What a RelE toxin asks of a small helical binder

The target is the addiction module toxin RelE, from Euryarchaeota.

Target sequence: MKSNNDSLTFRKVEEFEKELKKFKKKYRTLEDDLVRFEEVLKGLLPNTPPGTHRISRLGHTIKVPIYKATHFHCKCLNKGSRSGFRLIFAFLEDELGIVFIEIYHHNKKDIEDRERIFKYFKEKEFND

Starting binder: NDEDIIEIDANNSIAEVARFLGKLMQELKKAKSEEEAEKIFKRFAKRVKNKKARKKLAKFARYYFSGDPEDRWFYFLFLIDGEPGVDVDALENQ

Computed backbone of the complex, before any changes:
């Protein structure tokens, strides 16, 4: 049987799409660079690429692993994996799905938008 | 667990190359010296069929300890796919 990661699906939340569109105006290879990152994930998950770490301390209502990639290669910057971009994504293991949540440059901010993570992945608490 | 190292040529997908490089990094984490790391690089380099890519992997092995190992990992990935800033044609010559 081939790797189950061959069936990985990739989705982007609306805010990520807007951020990607804005960055592509200056960093023309960025969409291709993202596709390359997707292929890297297919080869490595559930292990993570170098520089990709699970975000801790998101509270008990976030049940899926959320990752931050700090070593994202942007080909047009010619800096290898030290592009300065940060990429936030969820791995929905049961669905074999990746959801890209945020892309930002660390010169603009250091910490991911946790409210956005909660917006998309906070589970409601039920007393069943 | 058998550490079978797949052969890499111009027809492998980026996912397969990433898997190859992932195993290389796992082995390198176990290395206790530059000598051990160089032996690991040589063993993995023998599995890269493209002669140019194999020479470049061997060439970059010495940079492993002088730079960020994570940058080296992605650099090897682009060595197979086409290097940013330098035209590396390991996959482009097929």
């Amino acid at each position: 049987m081939k790797s189950n990661n061959d069936s990985l699906t990739f989705r982007k939340v609306e805010e990520f799409e807007k951020e990607l569109k804005k960055f592509k105006k200056k960093y023309r290879t960025l969409e291709d660079d993202l596709v390359r990152f997707e292929e890297v994930l297919k080869g490595l998950l559930p292990n993570t690429p170098p520089g990709t770490h699970r975000i801790s301390r998101l509270g008990h209502t976030i049940k899926v692993p959320i990752y931050k990639a700090t070593h994202f290669h942007c080909k047009c910057l010619n800096k290898g994996s030290r592009s300065g971009f940060r990429l936030i994504f969820a791995f929905l293991e049961d669905e074999l799905g990746i959801v890209f949540i945020e892309i930002y440059h660390h010169n603009k901010k250091d910490i991911e938008d946790r409210e956005r993570i909660f917006k998309y992945f906070k589970e409601k608490e039920f007393n069943d | 667990n058998d550490e079978d190292i797949i052969e890499i040529d111009a027809n492998n997908s980026i996912a397969e190359v990433a898997r190859f490089l992932g195993k290389l990094m796992q082995e390198l984490k176990k290395a206790k010296s530059e000598e051990e790391a160089e032996k690991i690089f040589k063993r993995f380099a023998k599995r890269v069929k493209n002669k140019k890519a194999r020479k470049k992997l061997a060439k970059f092995a010495r940079y492993y300890f002088s730079g960020d190992p994570e940058d080296r990992w992605f650099y090897f990935l682009f060595l197979i796919d086409g290097e940013p800033g330098v035209d590396v044609d390991a996959l482009e010559n097929q």

Everything here is computed, not measured: the structures are models, and each change in binding reflects how a structure prediction model judges that variant's interface.

I would like to ask, if you don't mind, whether A15M, R19I and E70I together are bad news for the binding of the binder. The template, meaning the best design so far, is the starting binder. Its A15 and R19 sit on the first helix, A15 lightly against the target's E39, K42 and G43, and R19 against G43. E70, on the fourth helix, packs on the target's H71 and hydrogen-bonds to it. Yes, it's bad news: predicted binding is weaker, and the template stays. The model doesn't settle on a placement for the new side chains. Isoleucine can't replace glutamate's hydrogen bond, which may be part of the loss.

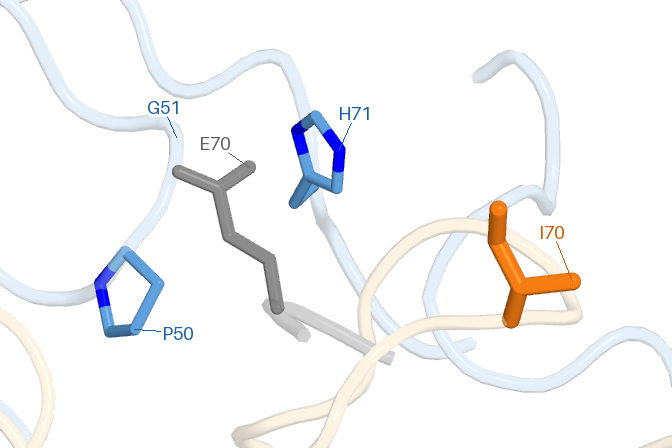
E70I laid onto the earlier design's pose, with the old side chain gray, the new one orange and the target's P50, G51 and H71 blue. In every panel, a dashed line is a polar contact in that particular model; the discussion ignores those that don't recur across predictions.

Is the Q26N, W73V, F74M variant going to bind the target worse? In the template, Q26 on the first helix lightly meets the target's N47. On the fourth helix, W73 packs on P50, and F74 on P50 and S81. Yes, worse, by the model's prediction, so the template is kept. None of the three new residues gets a dependable position. Valine is much smaller than tryptophan, so lost cover over P50 is a plausible cause, though the three mutations can't be separated.

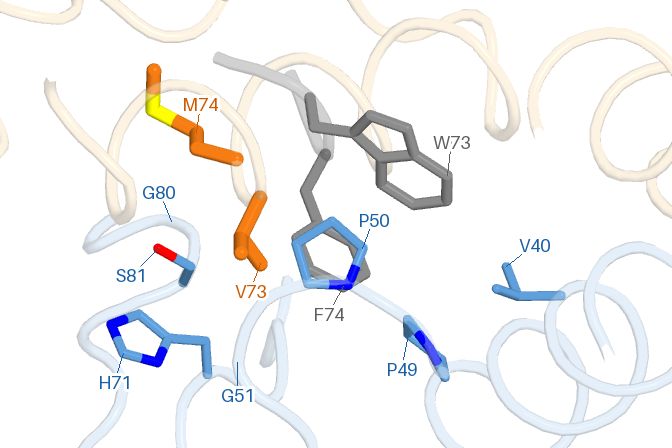
F74M and W73V, with the target's V40, P49, P50, G51, H71, G80 and S81.

Is binding lost with A15P and R62K? A15 only grazes the target's E39, K42 and G43, while R62, on the third helix, has no steady contact with the target. No, it's gained, in the prediction, and this design becomes the new template. P15 now packs on E39 and K42, and K62 still touches nothing steadily. The pose shifts too: I14 reaches the target's V40, and W73 reaches P49 and H71. Proline's extra bulk over alanine probably helps, but the two mutations were not tested apart.

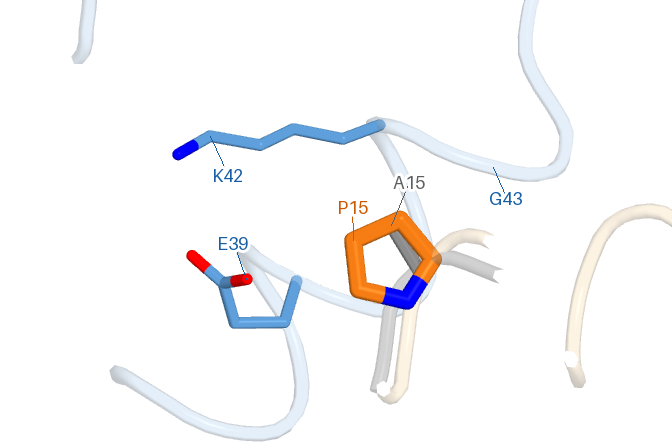
A15P, with the target's E39, K42 and G43.

I'd welcome your opinion on whether P15N, R72F and G85H push the affinity of the binder up or down. P15 now packs on the target's E39 and K42. R72, on the fourth helix, packs on P50, and G85, in the loop after it, brushes N78. Down, and by a wide margin in the prediction, so the template doesn't change. No trustworthy placement emerges for N15, F72 or H85, so the contacts can't say which mutation does the harm.

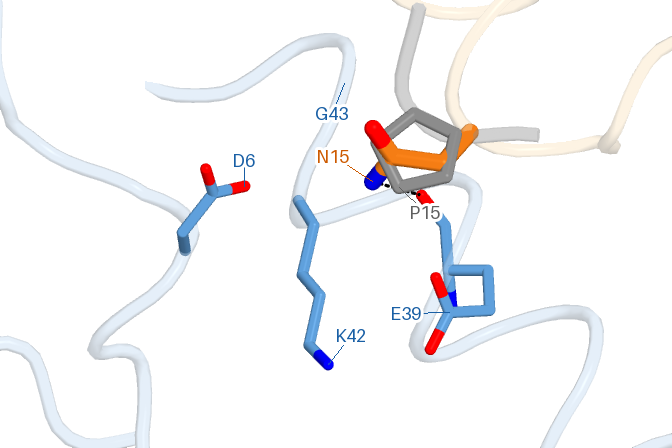
P15N, with the target's D6, E39, K42 and G43.

Which direction does binding move with R19L and W73V? R19 lightly touches the target's K42 and G43. W73 does far more in this template: it packs on F37, P49, P50, H71 and S81, and its side chain hydrogen-bonds to the backbone of H71. Downward, and steeply, according to the model; the template stands. Neither new side chain is placed with confidence. Valine has neither tryptophan's size nor a side chain that can hydrogen-bond, which likely accounts for some of the drop.

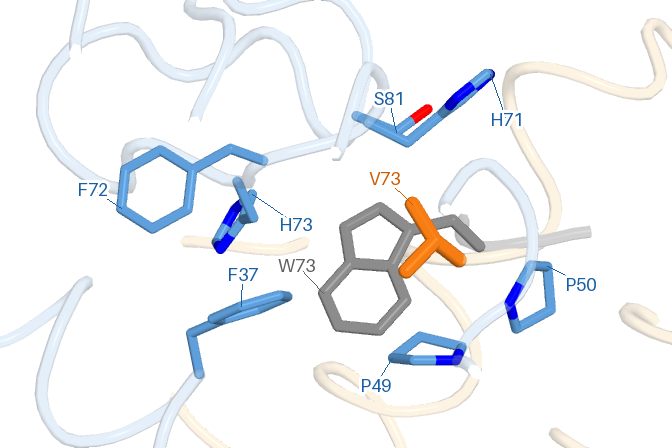
W73V, with the target's F37, P49, P50, H71, F72, H73 and S81.

Does the combination of W73V, F74Q and I80L favour binding or disfavour it? All three positions are on the fourth helix. W73 has the broad contacts just described, F74 packs on the target's G80 and S81, and I80 lightly meets V40. It disfavours binding, with a large predicted loss, and the template is retained. The model can't place the new residues reliably. Giving up tryptophan's large aromatic surface is again a likely contributor, but F74Q and I80L may matter as well.

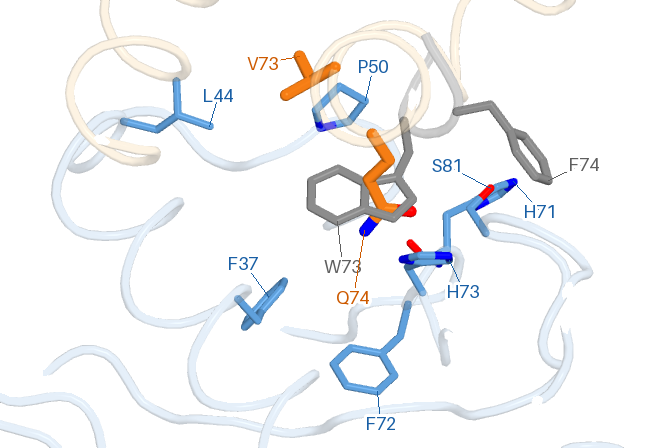
W73V and F74Q laid onto the earlier design's pose, with the target's F37, L44, P50, H71, F72, H73 and S81.

I would like to ask, if I may, whether E70P, F74I and L77E are bad news for the binder. In the template, E70 packs on the target's H71, and its backbone hydrogen-bonds there. F74 packs on G80 and S81, and L77 on H73. Yes, the news is bad: the predicted loss is large, and the template holds. None of the replacements has a well-defined position. Proline has no backbone NH to offer and fits poorly inside a helix, so P70 may disturb more than its own contact.

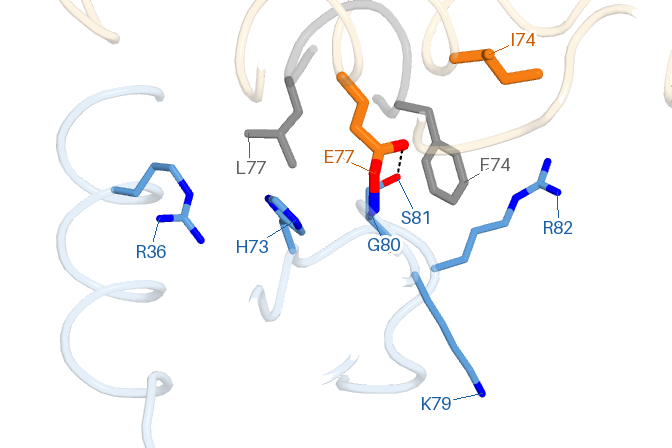
L77E and F74I, with the target's R36, H73, K79, G80, S81 and R82.

Is the R19Y, M25A, D81E variant going to bind the target worse? R19 lightly touches the target's K42 and G43, and M25, further along the first helix, packs on P50. On the fourth helix, D81 packs on R36 and forms a salt bridge with it. Yes, much worse as predicted, and the template carries on. The new side chains aren't confidently placed. D81E keeps the negative charge, so charge loss isn't the explanation; the smaller A25 may leave P50 less covered.

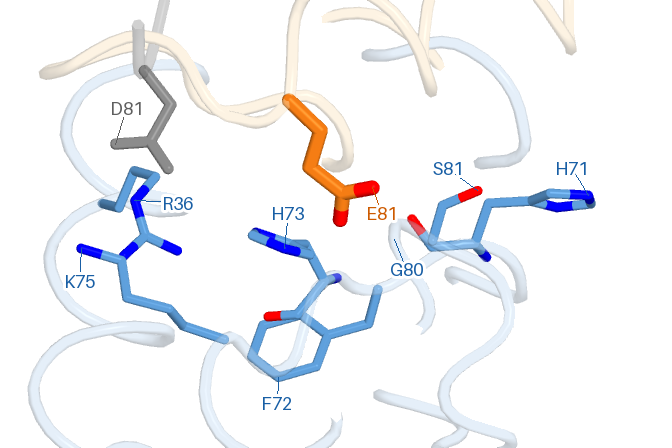
D81E laid onto the earlier design's pose, with the target's R36, H71, F72, H73, K75, G80 and S81.

Is binding lost with P69M, R72A and F74L? P69 starts the fourth helix and has no steady contact with the target. R72 packs on P50, and F74 on G80 and S81. No, it's gained, and the predicted gain is large; this design is the new template. M69 packs on P50 and G51, A72 still packs on P50, and L74 only skims G80 and S81. Elsewhere, Q26 now packs on N47 and Y64 on P50. The likeliest help is methionine's added nonpolar surface beside P50, though no single mutation can be credited.

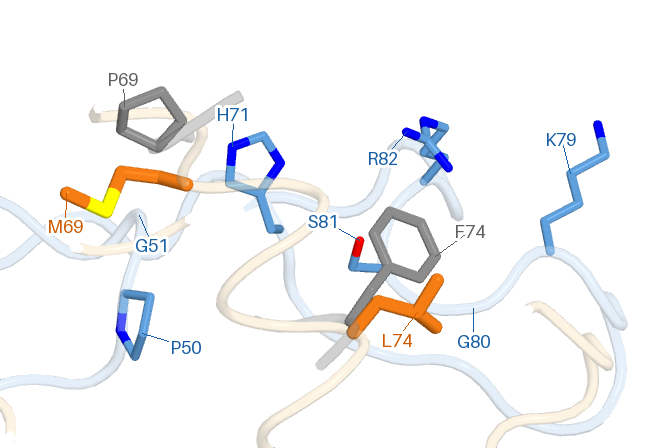
F74L and P69M, with the target's P50, G51, H71, K79, G80, S81 and R82.

I'd be glad of your opinion on whether I14V and F76W send the binder's affinity up or down. I14, on the first helix, packs on the target's E39 and V40. F76, on the fourth, packs on V40, L44 and P50. Down, with a large predicted drop, so the template remains. V14 keeps both of its contacts, but W76 keeps only V40. The pose shifts, and Y64 and M69 lose P50 while E70 loses H71. Tryptophan is probably too bulky for the space phenylalanine fills.

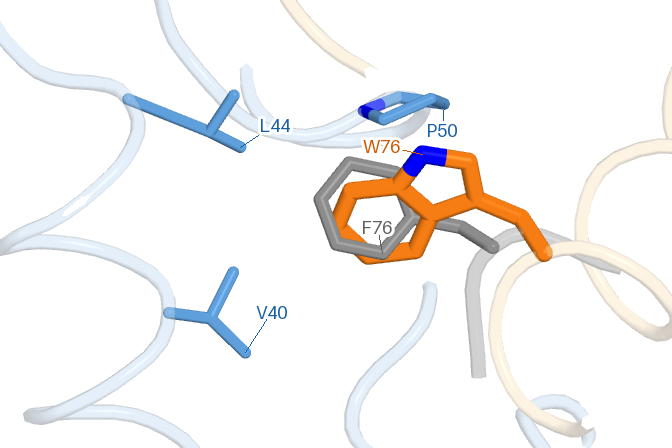
F76W, with the target's V40, L44 and P50.

Which way does binding go with P15S and Q26Y? P15 packs on the target's E39 and K42. Q26 packs on N47 and hydrogen-bonds to it. Downward, and far, in the model's estimate; the template is unchanged. S15 makes only slight contact with E39, K42 and G43, and Y26 merely grazes N47, without the hydrogen bond. Losing that polar match may matter, as may the smaller residue at 15.

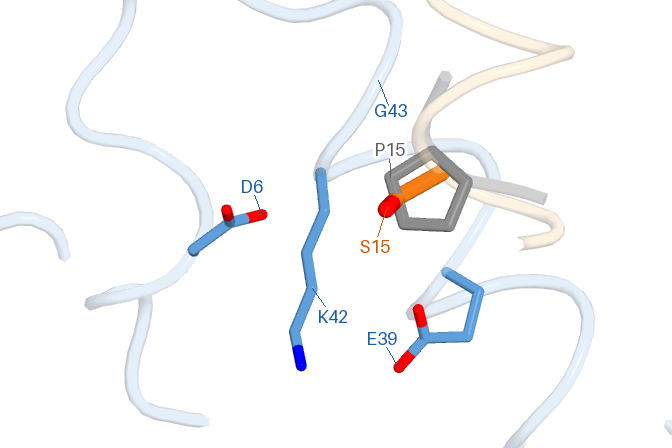
P15S, with the target's D6, E39, K42 and G43.

Does pairing P15S with E83M favour binding or disfavour it? P15 has the same contacts with the target's E39 and K42, and E83, in the loop after the fourth helix, lightly touches K75. It disfavours it: predicted binding is weaker, and the template stays in place. S15 packs on K42 but not E39, and M83 has no steady contact. M25 gains L44, which doesn't make up the difference. Methionine also lacks the negative charge that suits a lysine.

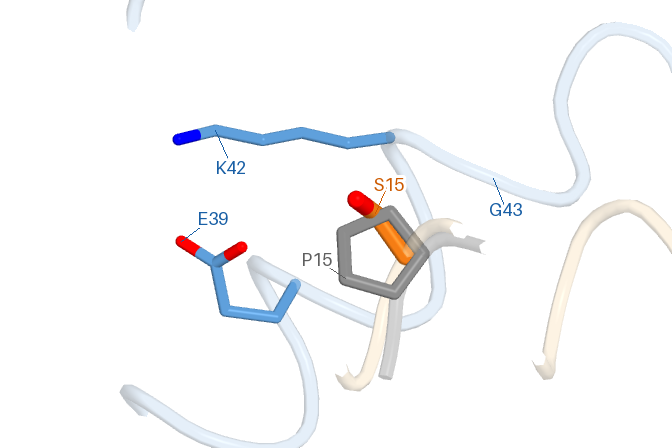
P15S, with the target's E39, K42 and G43.

Might I ask whether M25Y and E70R are bad news for binding? M25 packs on the target's P50. E70 now packs on H71 and R82, forms a salt bridge with R82, and hydrogen-bonds to S81 through its backbone. Yes, they are, with a large predicted loss, and the template is kept. Neither new side chain finds a settled position. R70 would put a positive charge near the target's own arginine, a likely source of repulsion, though M25Y may contribute.

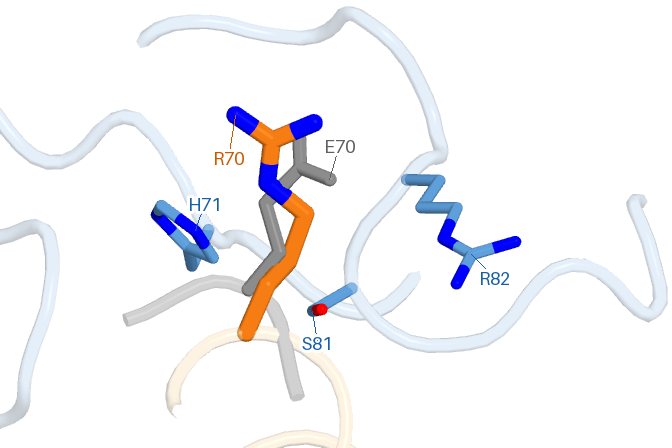
E70R, with the target's H71, S81 and R82.

Will the W73Y, P84V, V86L variant bind the target worse? W73 packs on the target's F37, V40, P49, P50, H71 and S81, and its side chain hydrogen-bonds to the backbone of H71. In the loop beyond the helix, P84 hydrogen-bonds to H73 through its backbone, and V86 packs on K79. Yes, far worse by prediction, and the template survives. Y73 keeps P50, H71 and S81 but loses the rest, including the hydrogen bond. V84 and L86 have no steady contact, and A72 loses P50, while I80 gains V40. Tyrosine is aromatic but smaller, which may explain its shorter reach.

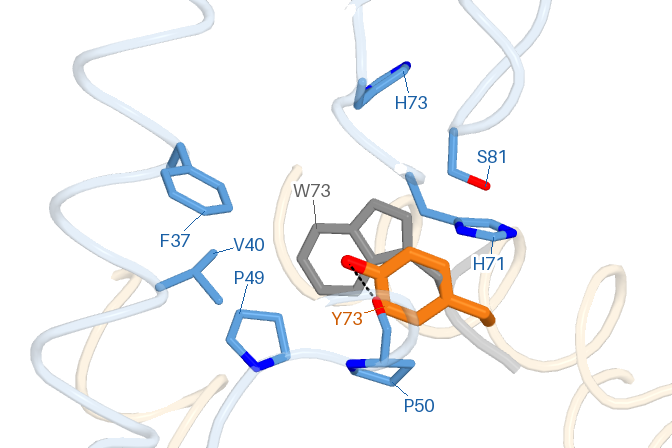
W73Y, with the target's F37, V40, P49, P50, H71, H73 and S81.

Is binding lost with D71W, W73L and L74S? All three sit on the fourth helix. D71 forms a salt bridge with the target's R82, W73 has its wide set of contacts, and L74 lightly touches G80 and S81. Yes, binding declines sharply in the prediction, and the template stays. The replacements have no reliable placement. The mutations remove both a negative charge facing an arginine and the large aromatic residue, and either could be costly.

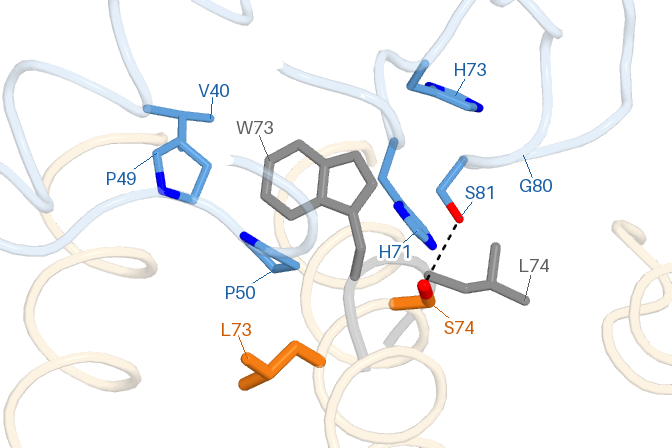
W73L and L74S, with the target's V40, P49, P50, H71, H73, G80 and S81.

Do R19H, F60L and E70D push the binder's affinity up or down? R19 packs on the target's G43 and hydrogen-bonds to N4. F60, on the third helix, grazes P50, and E70 holds H71, S81 and R82 as before. Down, and heavily, the model predicts, so the template remains. H19 turns to K2 while keeping G43, and L60 has no steady contact. D70 meets P50 and H71 but loses R82; aspartate has the same charge on a shorter side chain, which may be why. The pose shifts: D71, L77 and F78 gain contacts with S81, V40 and R36, while Y64, M69 and A72 all lose P50.

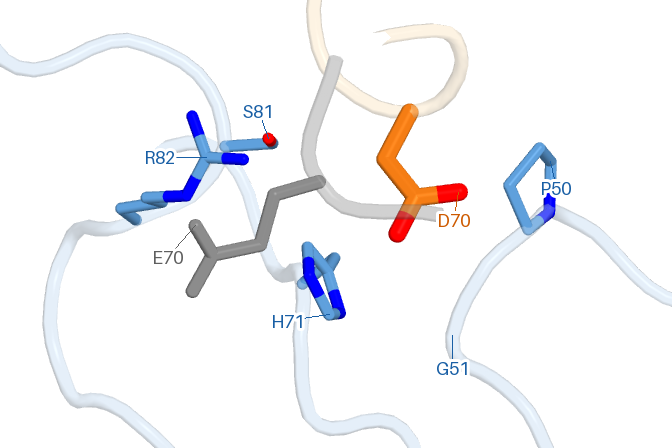
E70D, with the target's P50, G51, H71, S81 and R82.

Which direction does binding move with D81H and E83K? D81 packs on the target's R36 and forms a salt bridge with it, and E83 lightly touches K75. Downward, with a large predicted loss, and the template is not replaced. Neither H81 nor K83 keeps a steady contact, though A18 gains L44. Swapping two acidic residues for ones that can't pair with the target's positive charges is the likely reason.

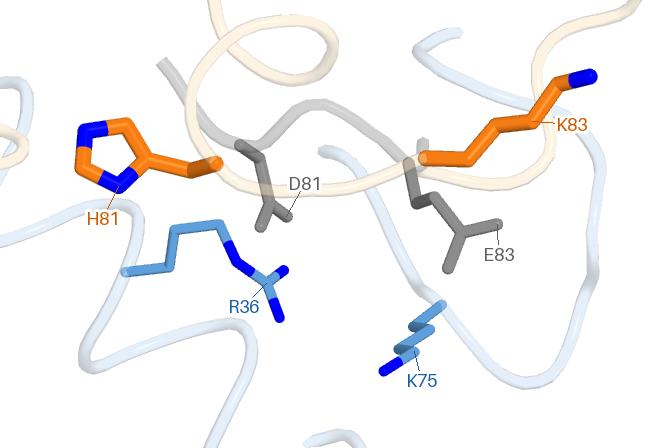
D81H and E83K, with the target's R36 and K75.

The best design overall is therefore the one with A15P, R62K, P69M, R72A and F74L, predicted to bind far more strongly than the starting binder.

Final binder: NDEDIIEIDANNSIPEVARFLGKLMQELKKAKSEEEAEKIFKRFAKRVKNKKARKKLAKFAKYYFSGDMEDAWLYFLFLIDGEPGVDVDALENQ

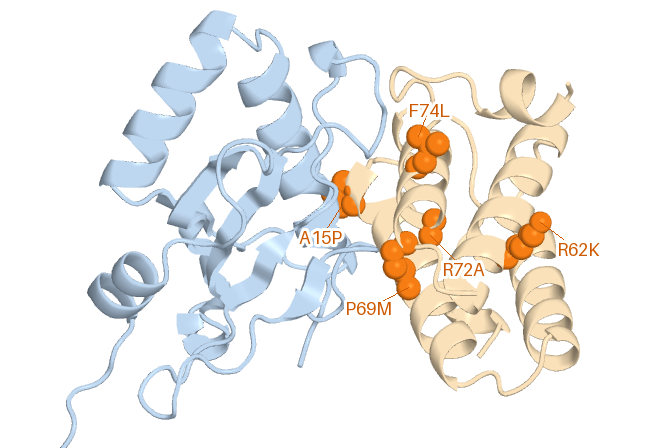
The whole final complex, with the target pale blue, the binder pale orange and the side chains that differ from the start as orange spheres.

What does this target want from a binder? Above all, the predictions favor nonpolar cover around its P50. W73 is the centerpiece: valine, leucine and tyrosine there all came with weaker predicted binding, though always alongside other mutations. F76 fills a neighboring space where tryptophan seems too large, and M69, M25 and Y64 add to the cover.

Next come acids facing the target's arginines. E70 and D71 pair with R82, and D81 with R36. At 70, isoleucine, proline, arginine and even aspartate accompanied losses, so both charge and length appear to matter. At 81, neither glutamate nor histidine came through well.

On the first helix, the predictions favor proline at 15 against E39 and K42, where asparagine and serine fared worse. They also favor arginine at 19 and glutamine at 26, whose polar side chains suit N4 and N47. Position 74 is more open: leucine is part of the best design despite its light contact.

What to avoid, then, is shrinking W73, crowding F76, or placing a positive charge near R82 or R36. Since nearly every mutation was tested in company, these are leanings, not proofs.